# Shaping an antibody against a Ger(x)C spore germination protein

Our target is the Ger(x)C family spore germination C-terminal domain-containing protein from Alkalihalobacillus deserti.

Target sequence: MNDGEIGIELSESKSDIEPKFQDDKLSIKVKITGEADVAEVNTKLNLMSSNVFTELEKKTNNEIKDVVLKVISSAQKEFKSDIFGFGEIVHQKNSKEWAKLKESWRESFPDVPVDVHVDIKIQRTGTISDPFQNELIKE

Starting antibody Fv, numbered sequentially along each chain: VH: EVQLLESGPGLVKPSQTLSLTCTVSGGSISESFYYWSWIRQHPGKGLEWIGYIYYNGFPYYNPSLKSRVAMSVDTSKNQFSLTLSSVTAADTAVYYCARESDDGTEGSIWGQGTLVTVSS VL: DIQMTQSPSSLSASVGDRVTIACRASQSVSSQLNWYQQKPGKAPKLLIYAASRLQSGVPSRFSGSGSGTDFTLTISSVRPEDFATYFCQQLWERPFTFGQGTKVDIK

Co-folded model of the target and the binder:
């Protein structure tokens, strides 16, 4: 039974990827920013309460982070393929360091540490044209 | 070293729009993973967080000001900006810009502040 | 909004005294708390970030402790240049609210 589920719909998102070098070791930081709306509510939670929105926002950000980390892990460990273009981003942002990595990139990519930070804000229910309780809550 | 400097008019008439620009020197605003923030301090009172923006242009505002505030970034000029519409005397304050670490691993850097007075 | 309450609102201390300033959050902010020093006519200066990490260039007589809802800034041996107002700020939940300040007067 999924009576406590809340549907969340991303309305806008952007991603940024930044290579970091410390002691000649590469790591990748991924930042996801954006906005989401409440799409479906299967619970009696009071979505007009600010603390409920804060907890929903934190949970949503953690779930998105987990999904992104799983996809990156699959590309690194299962497929061993830089499908995100991290190498090209290192080249664009620090060509001097890329010159050191270029020849071994296929061997290095699977082991590059990746840190993901997600900052998605959730719009409060007051911005939805109809009361969500009349449209979204199942009776 | 990274330095931030606020600029804009010191006097704004009621009902008009306050506009401020923060110029970043000694570093690049295009670095991801920093908040580019605005904070204000009312005369004889505490500090109020206005909001922050990432270099990609995505802003996050204090709900108390959301209907009146807008922020933007101009990476070509290494600047970020604040506008506050429909000002009243309650908006008189010293306005600071700041760079803050988004993951809490670095300290913040603040500008010197600029006084904006809202008066007829 | 998370309310940040500082105590005391003011205090007087002699050079060499240990000064303790408290900051209480209305709900947990984990360790996402900064301390600032502000002198008249100047911008706030960061002293402590992440509750307990000393900002570069800040004297070691300043320290921060606490987590959750209760935080403390300590000046182990007050010096004349420590006359200022001190603020806490939580960075856990937007809006990132500040305490009302604690004014420290040096006798």
């Amino acid at each position: 039974m999924n009576d406590g589920e809340i549907g969340i719909e991303l309305s806008e998102s952007k991603s940024d990827i930044e290579p970091k070098f410390q002691d000649d070791k590469l790591s990748i930081k991924v930042k996801i920013t954006g906005e989401a709306d409440v799409a479906e509510v299967n619970t009696k939670l009071n979505l007009m309460s600010s603390n409920v929105f804060t907890e929903l926002e934190k949970k949503t950000n953690n779930e998105i982070k987990d999904v992104v980390l799983k996809v990156i892990s699959s590309a690194q460990k299962e497929f061993k393929s830089d499908i995100f273009g991290f190498g090209e981003i290192v080249h664009q942002k620090n060509s001097k360091e890329w010159a050191k990595l270029k020849e071994s990139w296929r061997e290095s990519f699977p082991d590059v540490p990746v840190d993901v930070h997600v900052d998605i804000k959730i719009q409060r229910t007051g911005t939805i044209s109809d009361p969500f309780q009349n449209e979204l809550i199942k009776e | 070293e990274v330095q931030l400097l606020e600029s804009g008019p010191g006097l704004v008439k009621p009902s008009q729009t306050l506009s401020l620009t923060c110029t970043v020197s000694g570093g690049s605003i295009s670095e991801s993973f920093y908040y580019w923030s605005w904070i204000r301090q009312h005369p004889g009172k505490g500090l109020e967080w206005i909001g922050y923006i990432y270099y990609n242009g995505f802003p996050y505002y204090n709900p108390s000001l959301k209907s009146r505030v807008a922020m933007s970034v101009d990476t070509s000029k290494n600047q970020f900006s604040l506008t506050l519409s429909s000002v009243t005397a309650a908006d008189t304050a010293v306005y600071y810009c700041a760079r803050e670490s988004d993951d809490g691993t670095e300290g913040s850097i603040w500008g010197q502040g600029t006084l904006v007075t809202v008066s007829s | 909004d998370i309310q940040m309450t500082q105590s005391p609102s003011s205090l007087s201390a002699s050079v060499g005294d240990r000064v303790t300033i408290a900051c209480r959050a209305s709900q947990s902010v984990s360790s996402q708390l900064n301390w600032y020093q502000q002198k008249p006519g100047k911008a706030p200066k960061l002293l402590i970030y992440a509750a307990s990490r000393l900002q570069s260039g800040v004297p070691s007589r300043f320290s921060g402790s606490g987590s959750g809802t209760d935080f403390t800034l300590t000046i182990s041996s007050v010096r004349p240049e420590d006359f200022a107002t001190y603020f806490c700020q939580q960075l856990w939940e937007r809006p990132f609210t500040f305490g009302q300040g604690t004014k420290v007067d040096i006798k």

Every structure and outcome here is a prediction about the interface, with no experiment behind it.

## The target's strands and the helix at Thr54

We begin with histidine in place of heavy Ser32, a CDR-H1 residue that only grazes target Asp16 and Glu18. The result is a large predicted loss, and the starting design remains the parent, the one we build on. The variant has no reliable placement on the target, so we can only suspect that a ring is too bulky here.

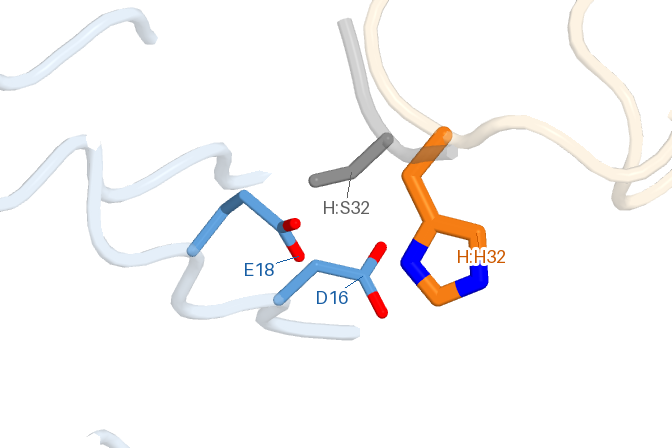
Histidine in place of heavy Ser32 near target Asp16 and Glu18, with the old side chain gray, the new one orange and target residues blue. The close-ups each come from a single predicted structure, whose polar contacts are dashed; the text goes by what most predictions agree on, which may be fewer bonds.

Next comes alanine in place of heavy Asn56, in CDR-H2. The asparagine hydrogen-bonds to target Asp16 and Thr33, and rests against target Lys14 with a backbone hydrogen bond. Predicted affinity is far lower, and no convincing complex emerges. A methyl group cannot reproduce the amide's bonds, which probably help align the loop with the target's strands.

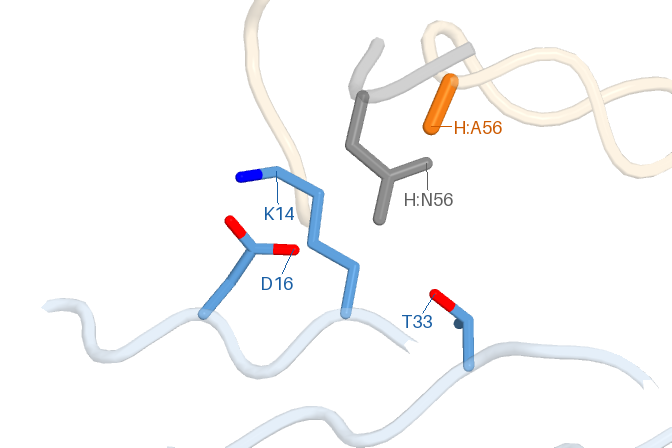
Alanine in place of heavy Asn56, with target Lys14, Asp16 and Thr33.

Over in CDR-L3, we try serine in place of light Glu93, which lies against target Thr54 and hydrogen-bonds to it. This mutation is computed to be favorable, and the variant becomes the parent. Serine makes the same contacts, so they do not explain the gain. Perhaps a short, neutral side chain reaches this helix at a lower cost in lost motion and displaced water.

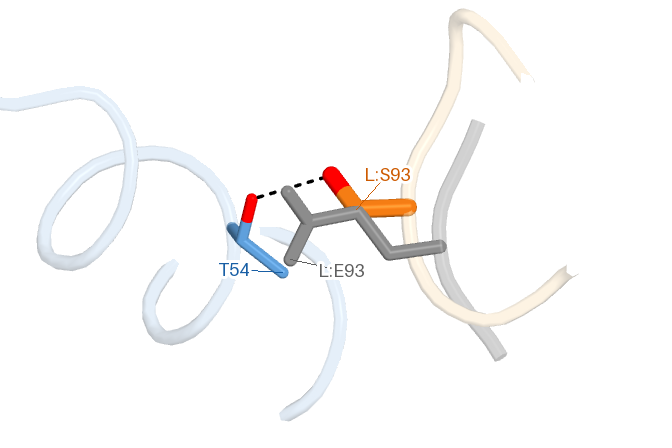
Serine in place of light Glu93, beside target Thr54.

Now consider threonine in place of heavy Tyr54. This CDR-H2 tyrosine lies across target Lys31, Thr33 and Asp119, and hydrogen-bonds to the aspartate. The variant underperforms badly in silico, so tyrosine stays. There is no trustworthy pose to inspect, but threonine is presumably too short to cover that surface or deliver its hydroxyl to the same spot.

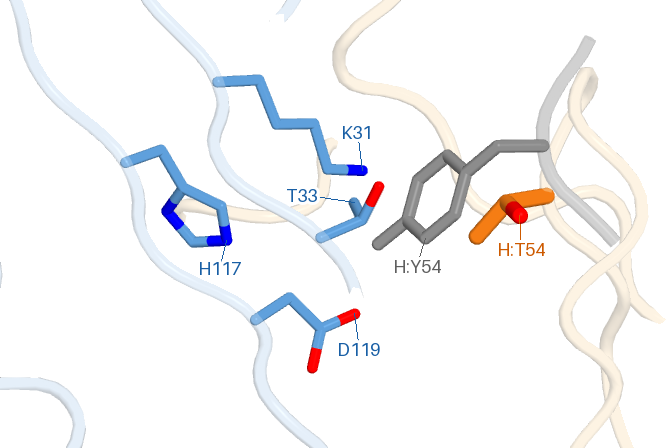
Threonine in place of heavy Tyr54, with target Lys31, Thr33, His117 and Asp119.

The next step puts lysine in place of heavy Ser32, which in the current parent makes a backbone hydrogen bond to target Lys31. The modelled interface deteriorates, and we keep serine. Lysine preserves that bond and leans on target Glu18, but brings its charge close to target Lys93. Repulsion may contribute, and together with the histidine result this suggests a position suited to a small residue.

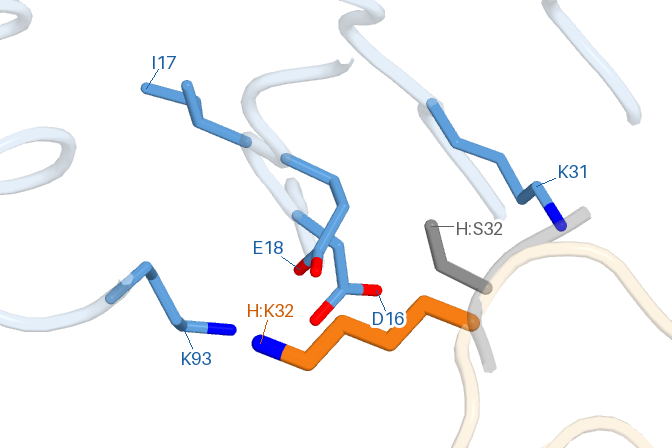
Lysine in place of heavy Ser32, with target Asp16, Glu18, Lys31 and Lys93.

## Around target Asp119 and Lys58

What about phenylalanine in place of heavy Tyr60? This CDR-H2 tyrosine sits against target Asp119 and Lys121, and hydrogen-bonds to the backbone of target Gly34 and Asp119. Predicted affinity is essentially unchanged, and the parent stands. The ring keeps its packing without the hydrogen bonds, while heavy Asp103 comes near the like-charged target Asp115. The hydroxyl seems to add little overall.

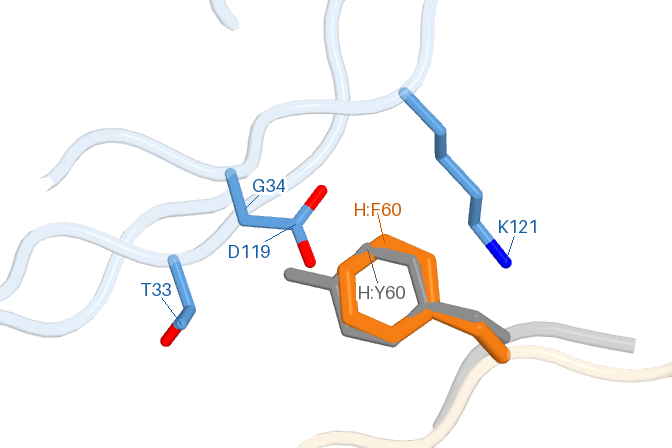
Phenylalanine in place of heavy Tyr60, with target Thr33, Gly34, Asp119 and Lys121.

We turn to glutamine in place of light Trp92, a CDR-L3 residue that presses on target Lys58 and makes a backbone hydrogen bond with it. This is computed to be strongly unfavorable and is dropped. Glutamine finds no lasting partner. Heavy Asn56 loses its bond to target Asp16, heavy Asp102 leaves target His117, and light Gln27 leaves target Asn51. New links from heavy Tyr54 to target Lys31 and heavy Asp103 to target Lys29 do not compensate. The aromatic ring may help seat the whole antibody.

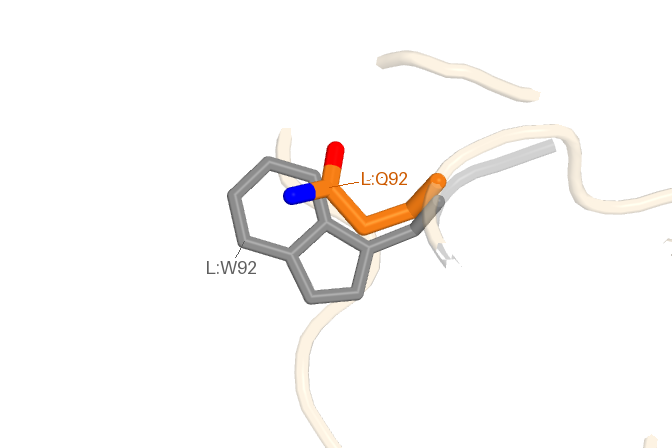
Glutamine in place of light Trp92, with the parent laid onto the new pose and no target residue drawn.

Then we have phenylalanine in place of heavy Tyr52, whose contribution from CDR-H2 is a hydrogen bond to target Asp119. The predicted loss is large, with no dependable binding pose, and tyrosine is retained. Since only the hydroxyl is removed, its bond to the carboxylate is probably important. Notice how differently the same chemical change fares at heavy positions 52 and 60.

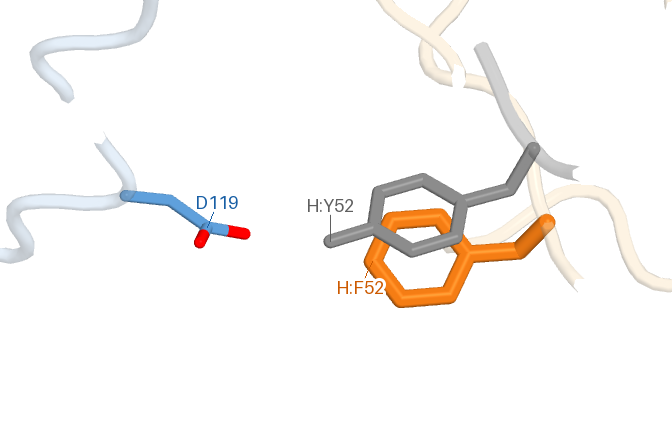
Phenylalanine in place of heavy Tyr52, beside target Asp119.

Take histidine in place of heavy Tyr60, the residue that bonds to the target backbone and covers target Asp119 and Lys121. The modelled interface deteriorates sharply, so the parent stays. Histidine touches only target Lys121, and heavy Pro59 loses its backbone bond to that lysine. Salt bridges appear from heavy Asp103 to target Lys29 and heavy Glu106 to target Lys20, although heavy Asp103 also nears target Asp115. A smaller, more polar ring apparently fills this site less well than a six-membered one.

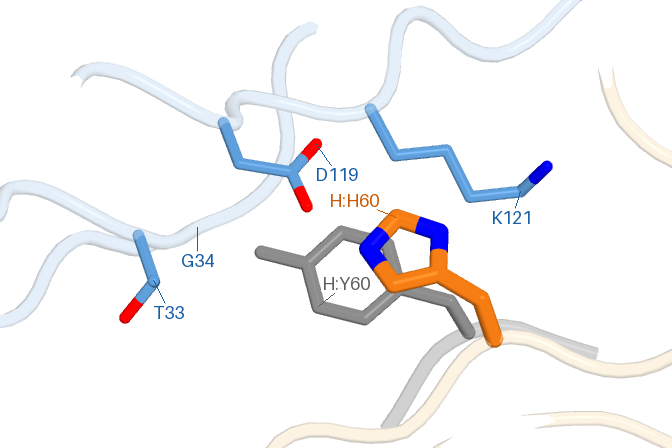
Histidine in place of heavy Tyr60, with target Thr33, Gly34, Asp119 and Lys121.

## CDR-L3 and CDR-H1

Our next mutation is asparagine in place of light Ser93, which touches and hydrogen-bonds to target Thr54. Predicted affinity is much lower, and serine carries on. Asparagine merely brushes target Thr54 and Lys58, and the wider contacts shift just as they do with glutamine at light position 92. Size alone cannot be the reason, because the longer glutamate makes the hydrogen bond. The amide's geometry is a likelier cause.

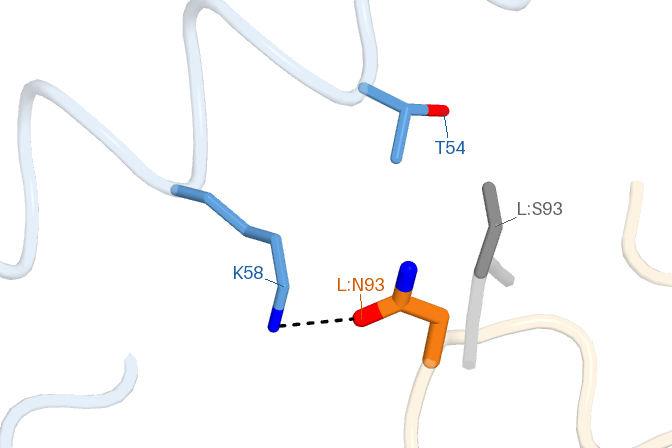
Asparagine in place of light Ser93, with target Thr54 and Lys58.

In CDR-H1, we try serine in place of heavy Glu31, which has no persistent contact with the target. The variant outperforms the parent in silico and takes over that role. Serine itself only skims target Glu18, but neighboring heavy Ser32 gains a backbone bond to target Lys29 and packing against target Lys31. Heavy Tyr54 also bonds to target Lys31, while heavy Asp102 leaves target His117. Removing a negative charge near target Glu18 plausibly lets the loop settle closer.

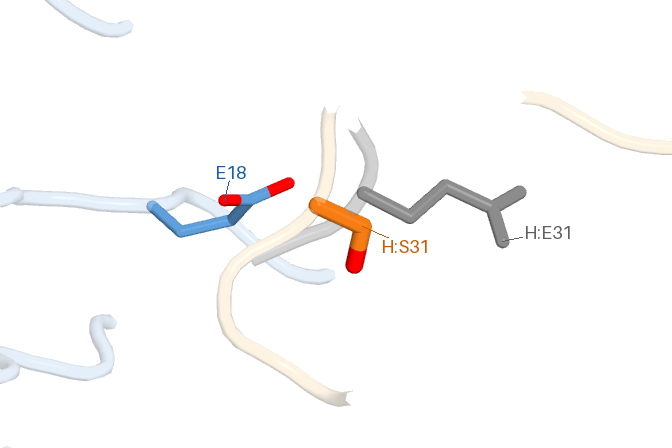
Serine in place of heavy Glu31, near target Glu18.

From this parent comes tyrosine in place of light Trp92, the residue with packing and a backbone bond at target Lys58. The computed outcome is about even, so tryptophan remains. Tyrosine preserves those interactions, adds contact with target Thr54 and hydrogen-bonds to target Glu55. Set beside glutamine, it suggests that an aromatic ring is what counts, and that extra contacts need not bring a predicted gain.

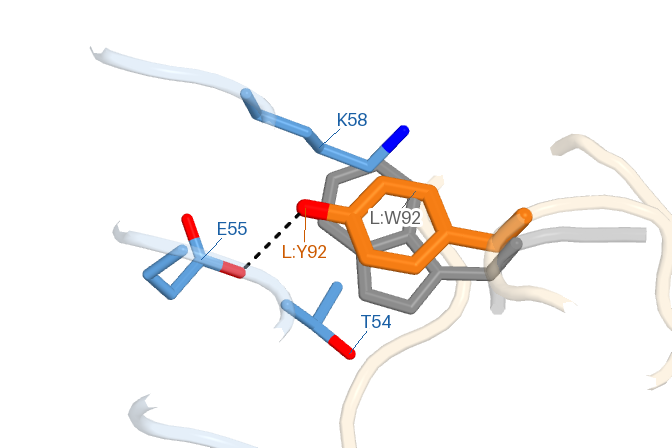
Tyrosine in place of light Trp92, with target Thr54, Glu55 and Lys58.

## CDR-H2 across the strands

Now we put alanine in place of heavy Phe58, whose ring spans target Glu12, Thr33, Gly34 and Lys121. The mutation is computed to be highly unfavorable and is set aside. No well-defined complex is predicted, probably because alanine leaves bare a broad patch that the flat ring covers.

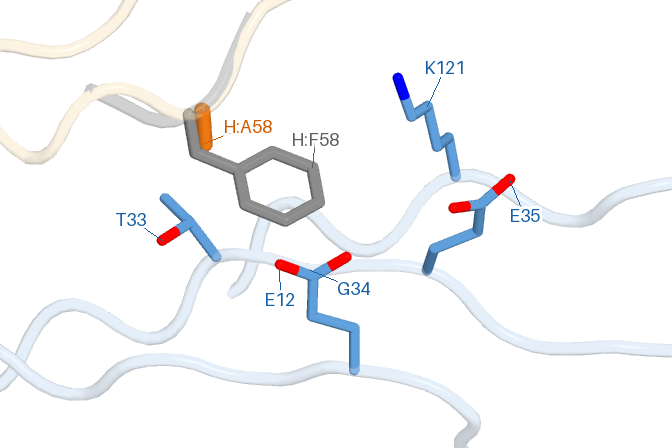
Alanine in place of heavy Phe58, laid onto the parent's pose, with target Glu12, Thr33, Gly34, Glu35 and Lys121.

Next is leucine in place of heavy Tyr60, replacing both the ring on target Asp119 and Lys121 and the hydroxyl that reaches the target backbone. The variant underperforms by a wide margin in silico and goes no further. It cannot be placed with any certainty. Given that phenylalanine is tolerated, hydrophobicity alone seems insufficient, and the ring's flat shape probably matters.

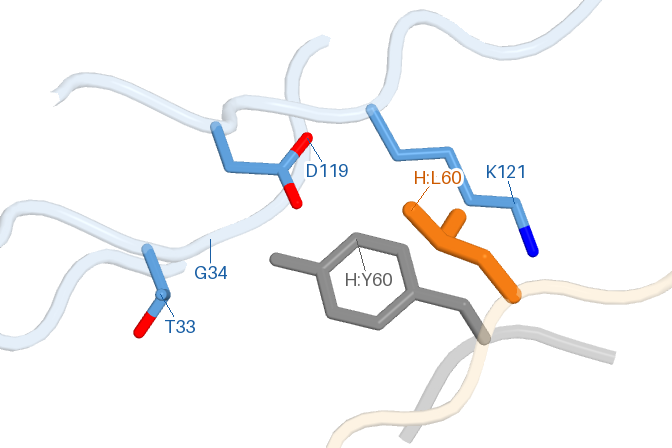
Leucine in place of heavy Tyr60, with target Thr33, Gly34, Asp119 and Lys121.

Consider proline in place of heavy Asn56, which now lies against target Lys14 and Asp16 and still hydrogen-bonds to them and to target Thr33. We see a large predicted loss, and asparagine stays. The pose is unresolved. Like alanine, proline lacks the side-chain amide, which is the simplest shared explanation, and it may also distort the loop.

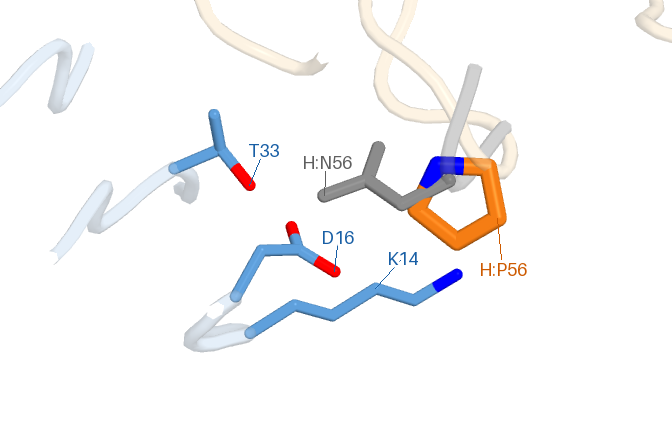
Proline in place of heavy Asn56, laid onto the parent's pose, with target Lys14, Asp16 and Thr33.

Another step brings tyrosine in place of heavy Phe58, the ring over target Glu12, Thr33, Gly34 and Lys121. Predicted affinity is lower, and phenylalanine is kept. Tyrosine holds most of that footprint but trades target Lys121 for target Lys14. The added hydroxyl may nudge the ring out of its preferred seat.

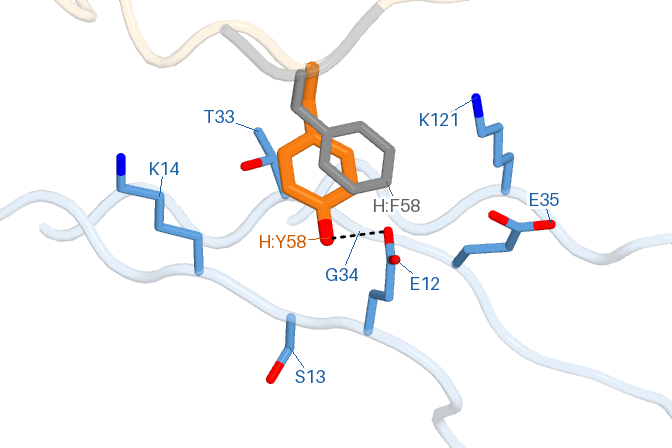
Tyrosine in place of heavy Phe58, with target Glu12, Lys14, Thr33, Gly34 and Lys121.

With heavy Ser31 now present, we revisit phenylalanine in place of heavy Tyr60, which still bonds to the backbone of target Gly34 and Asp119 and rests on target Asp119 and Lys121. The modelled interface holds roughly level, and the parent is retained. Again the packing survives without the hydrogen bonds, supporting the inference that the ring does most of the work.

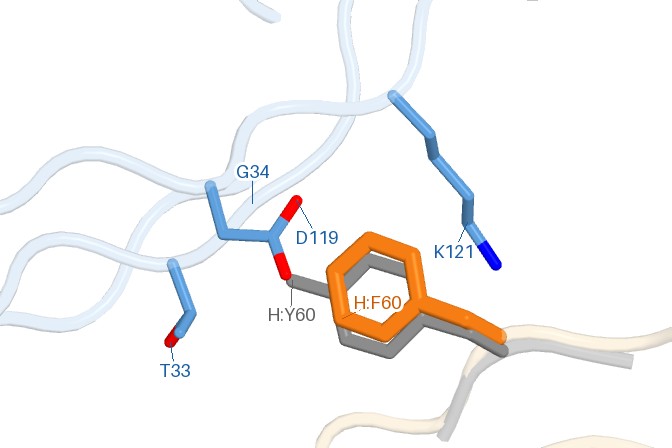
Phenylalanine in place of heavy Tyr60, shown among target Thr33, Gly34, Asp119 and Lys121.

## The interface as a whole

The best design carries serine in place of light Glu93 and serine in place of heavy Glu31. It far outperforms the starting antibody in silico, and its interface is predicted with confidence.

Final sequence: VH: EVQLLESGPGLVKPSQTLSLTCTVSGGSISSSFYYWSWIRQHPGKGLEWIGYIYYNGFPYYNPSLKSRVAMSVDTSKNQFSLTLSSVTAADTAVYYCARESDDGTEGSIWGQGTLVTVSS VL: DIQMTQSPSSLSASVGDRVTIACRASQSVSSQLNWYQQKPGKAPKLLIYAASRLQSGVPSRFSGSGSGTDFTLTISSVRPEDFATYFCQQLWSRPFTFGQGTKVDIK

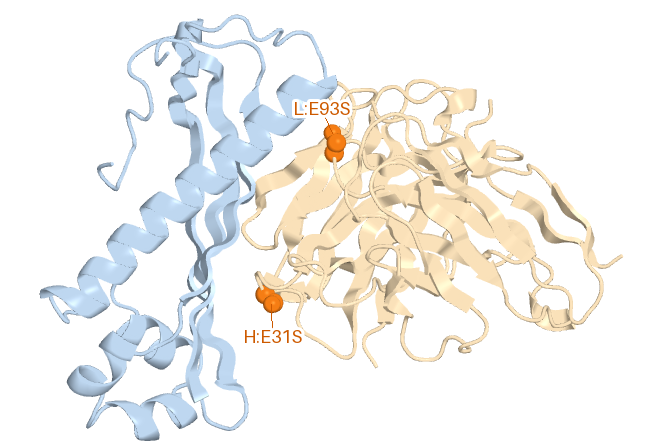
The whole final complex, with the target pale blue, the antibody pale orange and the changed side chains, heavy Ser31 and light Ser93, as orange spheres.

So what does this target want? The predictions favor an aromatic CDR-H2 spread over its strands. That means tyrosines at heavy 52 and 54 to hydrogen-bond with target Asp119, asparagine at heavy 56 for target Lys14, Asp16 and Thr33, and phenylalanine at heavy 58. Heavy 60 takes tyrosine or phenylalanine about equally well.

On the helix, the predictions favor tryptophan or tyrosine at light 92 against target Lys58, and serine at light 93 for target Thr54. In CDR-H1, they favor small, neutral serines at heavy 31 and 32. The modelled interface also includes heavy Phe33 against target Glu18, Lys20 and Lys29, and salt bridges from heavy Asp102 to target Lys29 and Lys31 and from light Arg94 to target Glu57 and Asp119, though no step tests these residues.

The predictions argue against swapping the tested aromatics for small or nonaromatic residues, replacing heavy Asn56, removing the hydroxyl at heavy 52 or adding one at heavy 58. They also disfavor histidine at heavy 60, bulk at heavy 32, glutamate at heavy 31, and asparagine or glutamate at light 93. Here the predicted gains come from keeping the aromatic core intact and trimming acidic side chains beside it.